Researcher: The target is a FeoA-like domain-containing protein from unclassified Elusimicrobiota, of a family associated with ferrous iron transport. The site spans its N-terminus and a patch of strands, with nearby loop and helix residues.

Target sequence: MSLDQLKNGQSAVVFGYDPALAAERRERFEDIGLVVNTPIRRQSQAPLGDPVIFLVRGLRLCLRRKEARHIYVRPCD

Starting nanobody: DVQLQESGGGLVQAGGSLRLSCAASGSISSLDILGWWRQAPGKEREFVARISNLGLTNLADSVKGRFTISIDSAENTLALQMNRLKPEDTAVYYCFAFTSNSYWGQGTQVTVSS

Computed backbone of the complex, before any changes:
């Protein structure tokens, strides 16, 4: 599944990215800690449902759904 | 290794429909992500639709309500139903699969005339 499909309170592990993602956008995701095998949990979202707030290694990460859909995850629970 | 073969492309008038199919050499159920990407002349390859092994779908905003992605487990194929086609849908359409590696088909041309 992609990260934007994770539900609040649900956890997953990153396993890949969209193949056509521009190198700079991929590097940006990696710089903020979204690398393969990284645990991630969806916490909440803004009142209109976007952006979405994730927990990654104890840090809050805000991503728009458009950005999150490029990240492939496997649910943990 | 997974080999992917697209079929069903062609020329169609605006407002028409086409159904693309993608045959996989291995079991489709062993793949985490299956999808369709497209590339118009002079443009970068862009996401169209994706389906996970959990049955969850994701479509590009430009095709929502017009395109439907599905898996036929009996035929071991991925399908893309394209309705209400527009000239801007003209592109080479690629079948895509991902597990630990990315696998691409050769592409099939879709041309939508006005």
């Amino acid at each position: 599944m992609s990260l934007d499909q994770l539900k609040n309170g649900q956890s997953a592990v990153v396993f890949g990215y969209d193949p056509a993602l521009a190198a700079e956008r991929r590097e940006r995701f990696e710089d903020i800690g979204l690398v393969v095998n990284t645990p991630i949990r969806r916490q909440s979202q803004a009142p209109l449902g976007d952006p979405v707030i994730f927990l990654v290694r104890g840090l809050r990460l805000c991503l728009r759904r458009k950005e999150a859909r490029h990240i492939y995850v496997r649910p943990c629970d | 290794d997974v080999q992917l073969q697209e079929s069903g492309g062609g020329l169609v008038q605006a407002g028409g429909s086409l159904r693309l199919s993608c045959a996989a050499s291995g079991s489709i159920s062993s793949l985490d992500i299956l999808g369709w990407w497209r590339q118009a002349p002079g443009k970068e390859r862009e996401f169209v639709a994706r389906i996970s092994n959990l049955g969850l779908t994701n479509l590009a905003d430009s095709v929502k309500g017009r395109f439907t992605i599905s898996i036929d487990s009996a035929e071991n194929t991925l399908a893309l139903q394209m309705n209400r086609l527009k000239p801007e849908d003209t592109a080479v359409y690629y079948c895509f699969a991902f597990t630990s590696n990315s696998y691409w088909g050769q592409g099939t041309q879709v041309t939508v005339s006005s």

Modeller: Every structure and outcome here is a prediction, with no measurement behind it. Initially, the nanobody's Ile33 in CDR1 and Phe98 in CDR3 cover target Phe15 and Tyr72. Its Asp32 and Arg50 form salt bridges with target Arg74 and Asp18, respectively. CDR2 runs along the target's N-terminus, while nanobody Trp37, Phe96 and Trp104 gather around target Pro19.

Researcher: Assess whether mutating the nanobody's serine 52 to leucine and leucine 56 to tyrosine damages binding.

Modeller: It does; predicted binding suffers badly. Ser52 grazes target Met1 and Leu56 rests against it, but the mutant has no reliable pose. Larger side chains may crowd that spot, though neither can be blamed alone. The starting design remains the current lead.

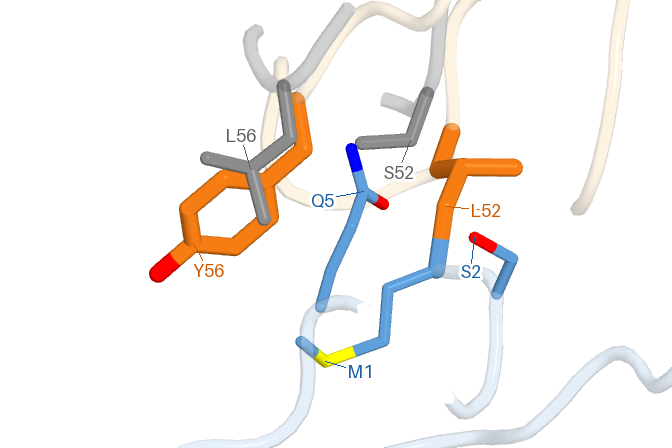
Serine 52 to leucine and leucine 56 to tyrosine, with old side chains gray, new ones orange, and target Met1, Ser2 and Gln5 blue. Here and below, any dashes link polar atoms that lie close in one sampled model; some don't hold up in repeat predictions, and the text doesn't count them.

Researcher: Does leucine 54 to valine with asparagine 58 to alanine make a weaker binder?

Modeller: Yes, a far weaker one by prediction, with no convincing placement. Leu54 lies against target Pro75, and Asn58 hydrogen-bonds to target Ser2 and Asp4. Valine has less reach and alanine's side chain cannot hydrogen-bond, so either loss could matter.

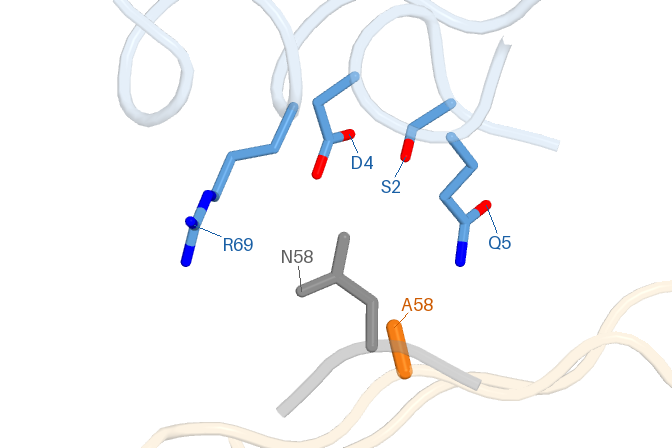
Asparagine 58 to alanine, near target Ser2, Asp4, Gln5 and Arg69.

Researcher: What is your best estimate for isoleucine 33 to leucine with leucine 56 to glutamate: is binding strengthened, weakened or preserved?

Modeller: Greatly weakened, by this estimate. Ile33 nestles among target Met1, Phe15 and Tyr72, and Leu56 also meets Met1. The mutant's position is uncertain, but altered branching or a charge beside methionine could disturb this hydrophobic cluster.

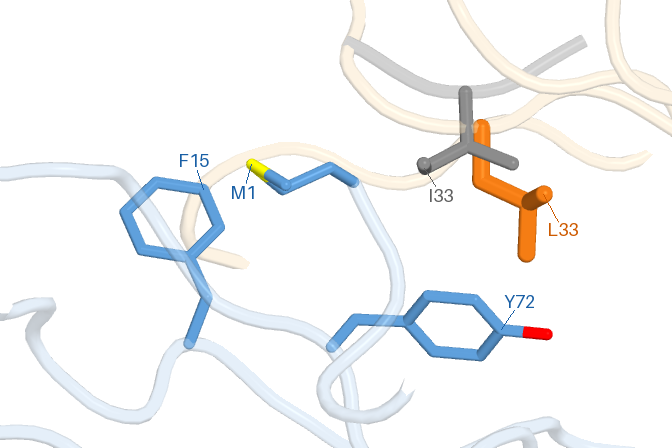
Isoleucine 33 to leucine, with target Met1, Phe15 and Tyr72.

Researcher: What's phenylalanine 98 to methionine likely to do to binding?

Modeller: The prediction is that it enhances it, making this the current lead. Met98 keeps target Phe15 and Tyr72 but loses Gly16. Nanobody Asp32 settles against target Arg74, and Ser52 against target Met1, while Ile33 leaves target Phe15 and Asn58 loses its bond to target Asp4. A flexible hydrophobic chain may fit the aromatic patch better than a rigid ring.

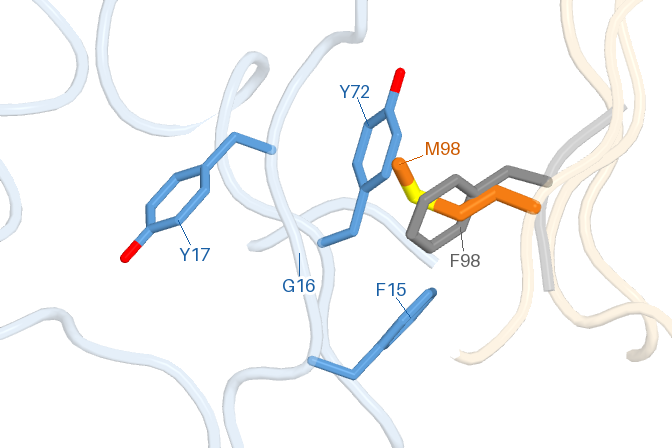
Phenylalanine 98 to methionine, with target Phe15, Gly16, Tyr17 and Tyr72.

Researcher: Assess whether isoleucine 33 to valine with phenylalanine 96 to asparagine harms binding.

Modeller: It doesn't; predicted binding is about stable, and the current lead stays. The shorter Val33 keeps target Tyr72 but loses Met1, while Asn96 meets target Pro19 as phenylalanine does. Nanobody Arg50 loses a hydrogen bond to target Ser2. New contacts from Met98 to target Pro19 and from Ser100 to target Arg74 may compensate.

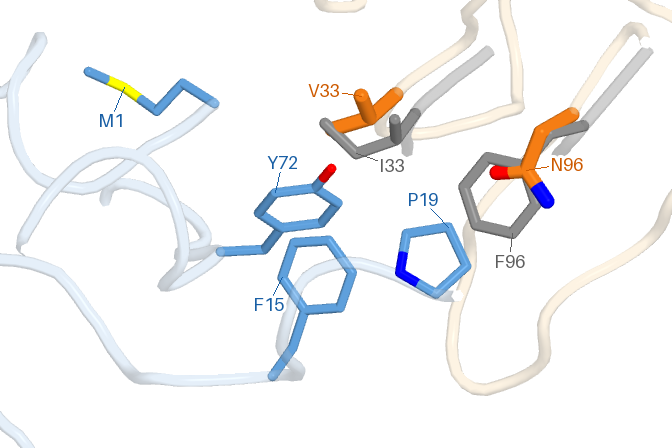
Isoleucine 33 to valine and phenylalanine 96 to asparagine, with target Met1, Phe15, Pro19 and Tyr72.

Researcher: Is the binder weaker with serine 29 to aspartate, aspartate 32 to glutamate and arginine 50 to lysine?

Modeller: Not weaker; it is predicted to be stronger, and all three join the current lead. Position 29 makes no lasting contact either way, and Glu32 keeps the salt bridge to target Arg74. Lys50 retains arginine's contacts with target Ser2, Tyr72 and the Arg69 backbone, and recovers the starting design's bridge to Asp18. Nanobody Ile33 regains target Phe15. Better charge pairing is plausible, but no mutation is isolated.

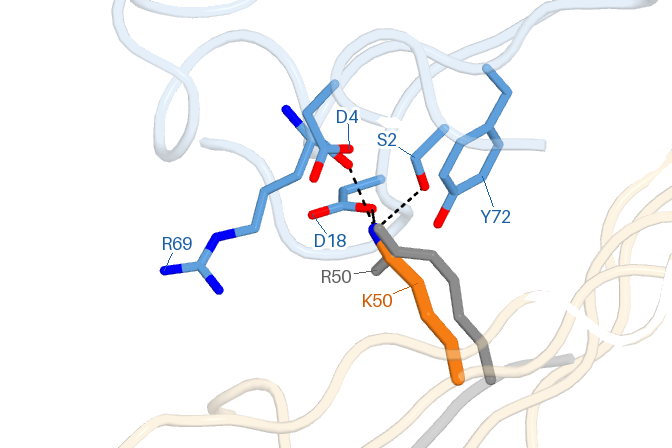
Arginine 50 to lysine, with target Ser2, Asp18, Arg69 and Tyr72.

Researcher: Would you estimate that serine 100 to arginine strengthens, weakens or preserves binding?

Modeller: Roughly preserves it, by this estimate, so the current lead is unchanged. Ser100 only brushes target Arg74, and arginine finds no steady partner, suggesting that this position contributes little.

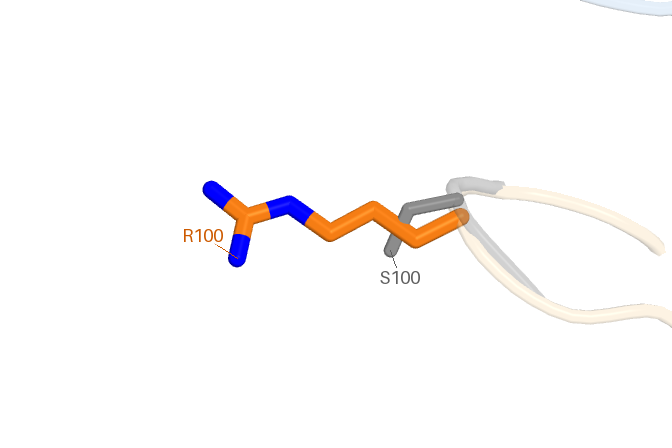
Serine 100 to arginine, with no target residue near enough to draw.

Researcher: What are leucine 56 to tyrosine and threonine 99 to tryptophan likely to do?

Modeller: Sharply diminish predicted binding, leaving no dependable pose. Leu56 sits against target Met1 and Gln5, while Thr99 skims target Phe15 and Arg74. Either aromatic replacement may need more room than is available.

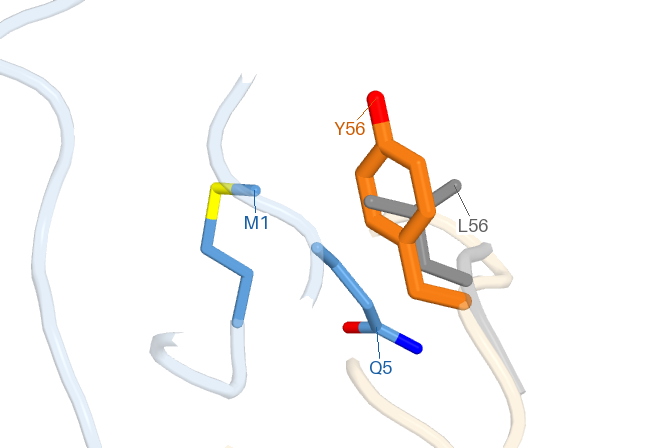
Leucine 56 to tyrosine, beside target Met1 and Gln5.

Researcher: Assess whether serine 52 to asparagine with serine 100 to threonine damages binding.

Modeller: It does; modelled binding suffers. Asn52 keeps target Met1 and adds a hydrogen bond to Gln5, while position 100 still hardly reaches target Arg74. However, nanobody Ile33, Lys50 and Leu54 lose target Phe15, Ser2 and Pro75, respectively. The new bond may come at the expense of the surrounding fit.

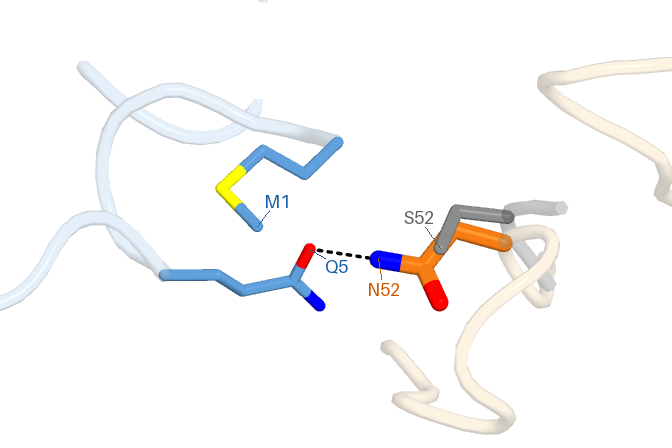
Serine 52 to asparagine, beside target Met1 and Gln5.

Researcher: Do leucine 54 to phenylalanine and asparagine 58 to histidine make this a weaker binder?

Modeller: No, stronger in the prediction, and both enter the current lead. Phe54 keeps target Pro75. His58 retains the hydrogen bond to target Asp4, drops the one to Ser2, and lies against Gln5 and Arg69. Its ring offers both polarity and packing surface, which may help, although Phe54 could contribute too. The gain comes despite nanobody Ile33, Lys50 and Leu56 losing target Phe15, Ser2 and Met1, respectively.

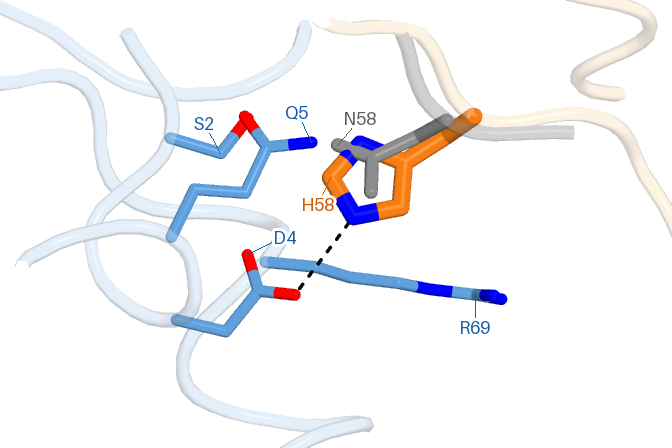
Asparagine 58 to histidine, with target Ser2, Asp4, Gln5 and Arg69.

Researcher: What is your best estimate for leucine 56 to alanine with phenylalanine 96 to valine?

Modeller: Binding weakens greatly, by this estimate, and the mutant cannot be placed with confidence. Leu56 covers target Gln5 and Phe96 covers target Pro19, so shrinking both probably removes useful packing.

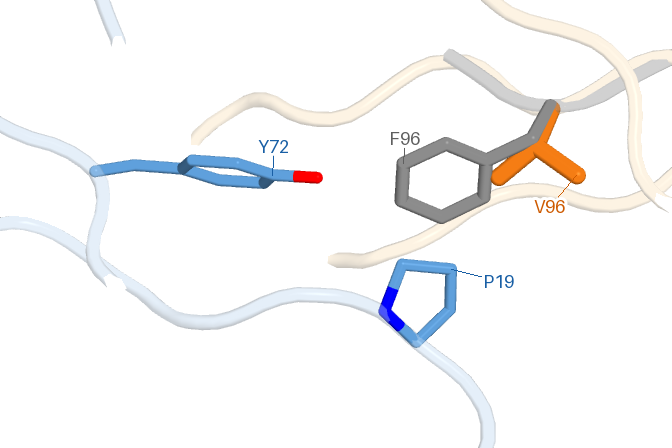
Phenylalanine 96 to valine, overlaid on the earlier design's pose, with target Pro19 and Tyr72.

Researcher: What's the likely effect of histidine 58 to serine, threonine 99 to leucine and serine 100 to tyrosine?

Modeller: Much diminished binding is predicted, without a trustworthy pose. Serine probably cannot span target Asp4, Gln5 and Arg69 as His58 does. Thr99 and Ser100 merely graze the target around Arg74, but added bulk there could also interfere.

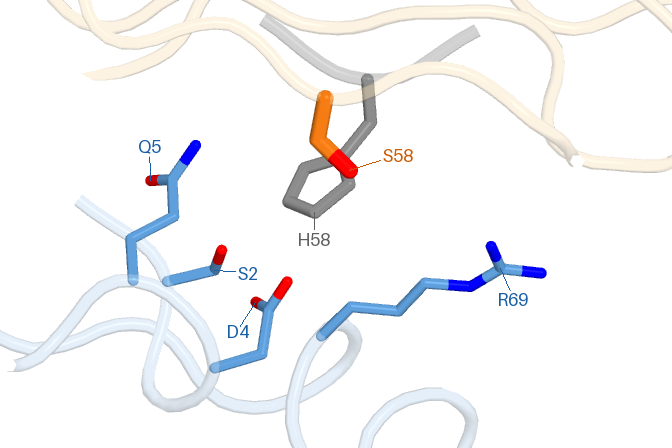
Histidine 58 to serine, with target Ser2, Asp4, Gln5 and Arg69.

Researcher: Assess whether phenylalanine 54 to glutamate with leucine 56 to phenylalanine hurts binding.

Modeller: It does; computed binding suffers. Position 54 trades target Pro75 for Met1, and Phe56 adds target Met1 while keeping Gln5. Nanobody Thr57 loses its backbone hydrogen bond to target Gln5. The new contacts seem not to repay the loss of that bond and the proline packing.

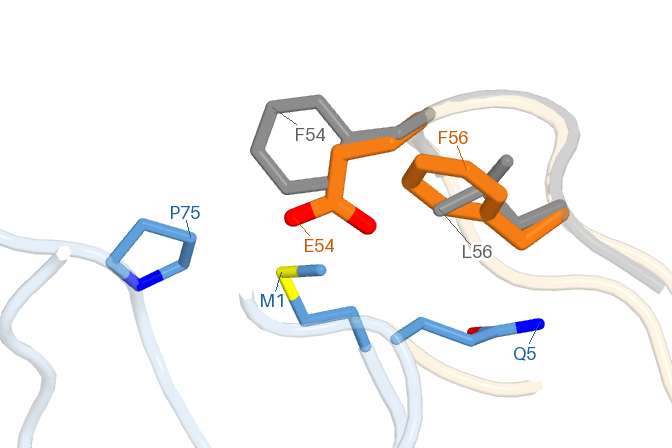
Phenylalanine 54 to glutamate and leucine 56 to phenylalanine, with target Met1, Gln5 and Pro75.

Researcher: Does returning glutamate 32 to aspartate and histidine 58 to asparagine give a weaker binder?

Modeller: Yes, far weaker as modelled. Asp32 still forms the salt bridge to target Arg74 but no longer packs against it. Asn58 hydrogen-bonds to target Ser2 and Gln5, giving up histidine's Asp4 bond and its packing. Although Lys50 regains target Ser2, polar contacts appear not to replace the close fit of the larger residues.

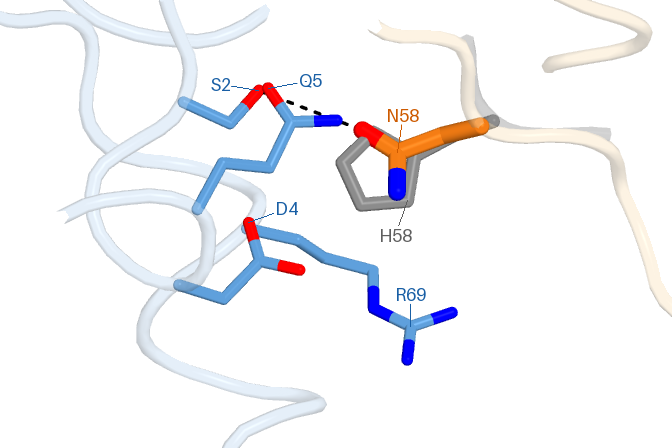
Histidine 58 to asparagine, with target Ser2, Asp4, Gln5 and Arg69.

Researcher: By your estimate, does isoleucine 33 to glutamine strengthen, weaken or preserve binding?

Modeller: It severely weakens predicted binding, and no clear pose emerges. Ile33 contacts target Met1 and Tyr72, where a polar amide would probably shed water without finding good hydrogen-bond partners. Here the effect belongs to one mutation.

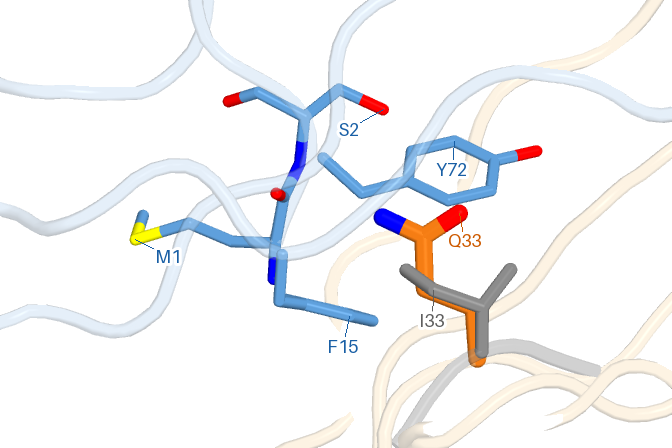
Isoleucine 33 to glutamine, overlaid on the earlier design's pose, with target Met1, Phe15 and Tyr72.

Researcher: What are lysine 50 to arginine, histidine 58 to asparagine and threonine 99 to serine likely to do?

Modeller: They are expected to diminish binding greatly. Arg50 keeps lysine's contacts and adds target Ser2, and position 99 stays peripheral, but Asn58 only skims the residues histidine holds. Elsewhere, Leu56 gains target Met1, while Met98 loses a contact it has with target Gly16 in the current lead. Losing histidine is the likeliest cause, though it is not tested alone.

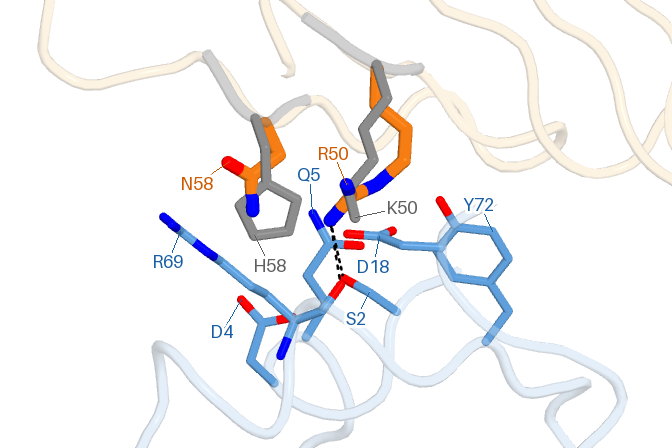
Lysine 50 to arginine and histidine 58 to asparagine, with target Ser2, Asp4, Gln5, Asp18, Arg69 and Tyr72.

Researcher: Assess whether lysine 50 to serine, threonine 99 to leucine and serine 100 to glutamate damage binding.

Modeller: They do; predicted binding suffers heavily, and the placement is unresolved. Serine lacks the charge and reach with which Lys50 engages target Asp18, Tyr72 and the Arg69 backbone. The other mutations, at the fringe near target Arg74, may share responsibility.

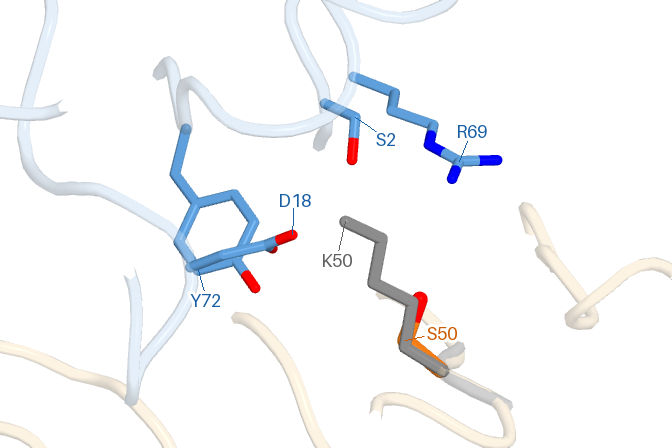
Lysine 50 to serine, overlaid on the earlier design's pose, with target Ser2, Asp18, Arg69 and Tyr72.

Researcher: Does serine 52 to tryptophan make a weaker binder?

Modeller: Yes, much weaker by prediction, with no credible pose. The small Ser52 is tucked against target Met1, and an indole ring probably cannot fit there.

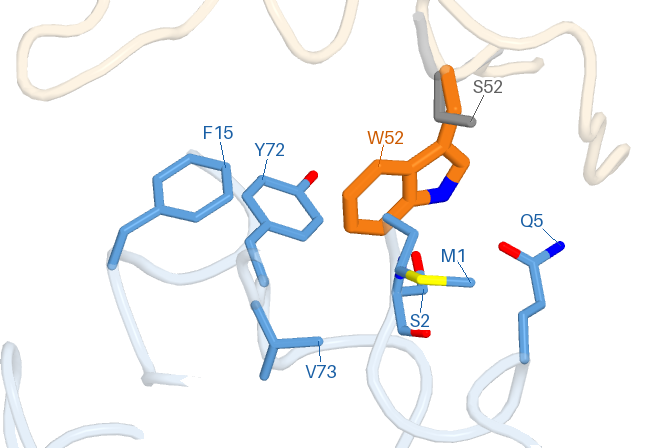
Serine 52 to tryptophan, with target Met1, Gln5, Phe15 and Tyr72.

Researcher: Which design is best overall?

Modeller: The current lead, which carries Asp29, Glu32, Lys50, Phe54, His58 and Met98. It is predicted to bind far better than the start, with a confidently modelled interface.

Its sequence: DVQLQESGGGLVQAGGSLRLSCAASGSIDSLEILGWWRQAPGKEREFVAKISNFGLTHLADSVKGRFTISIDSAENTLALQMNRLKPEDTAVYYCFAMTSNSYWGQGTQVTVSS

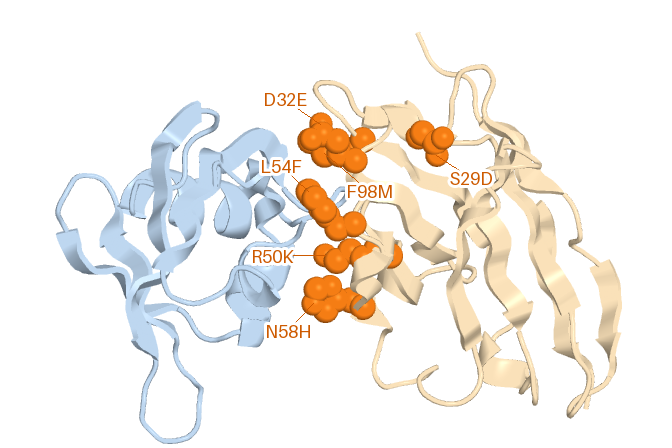
The whole final complex, with the target pale blue, the nanobody pale orange, and side chains that differ from the start as orange spheres.

Researcher: What does this target want from a binder?

Modeller: The predictions favor a hydrophobic center, with flexible Met98 on target Phe15 and Tyr72 and a branched residue such as Ile33 beside it. Around that, they favor Glu32 paired with target Arg74, Lys50 with target Asp18, His58 against target Asp4, Gln5 and Arg69, and Phe54 on target Pro75, though these preferences come from combined mutations. Aromatic residues cover target Pro19, but asparagine at nanobody position 96 is tolerated alongside Val33.

On the nanobody, the predictions also favor keeping position 52 small and retaining Leu56, whose replacements all fare worse, although always with another mutation. They argue against glutamine at 33, bulk at 52, and giving up close packing merely to add a hydrogen bond.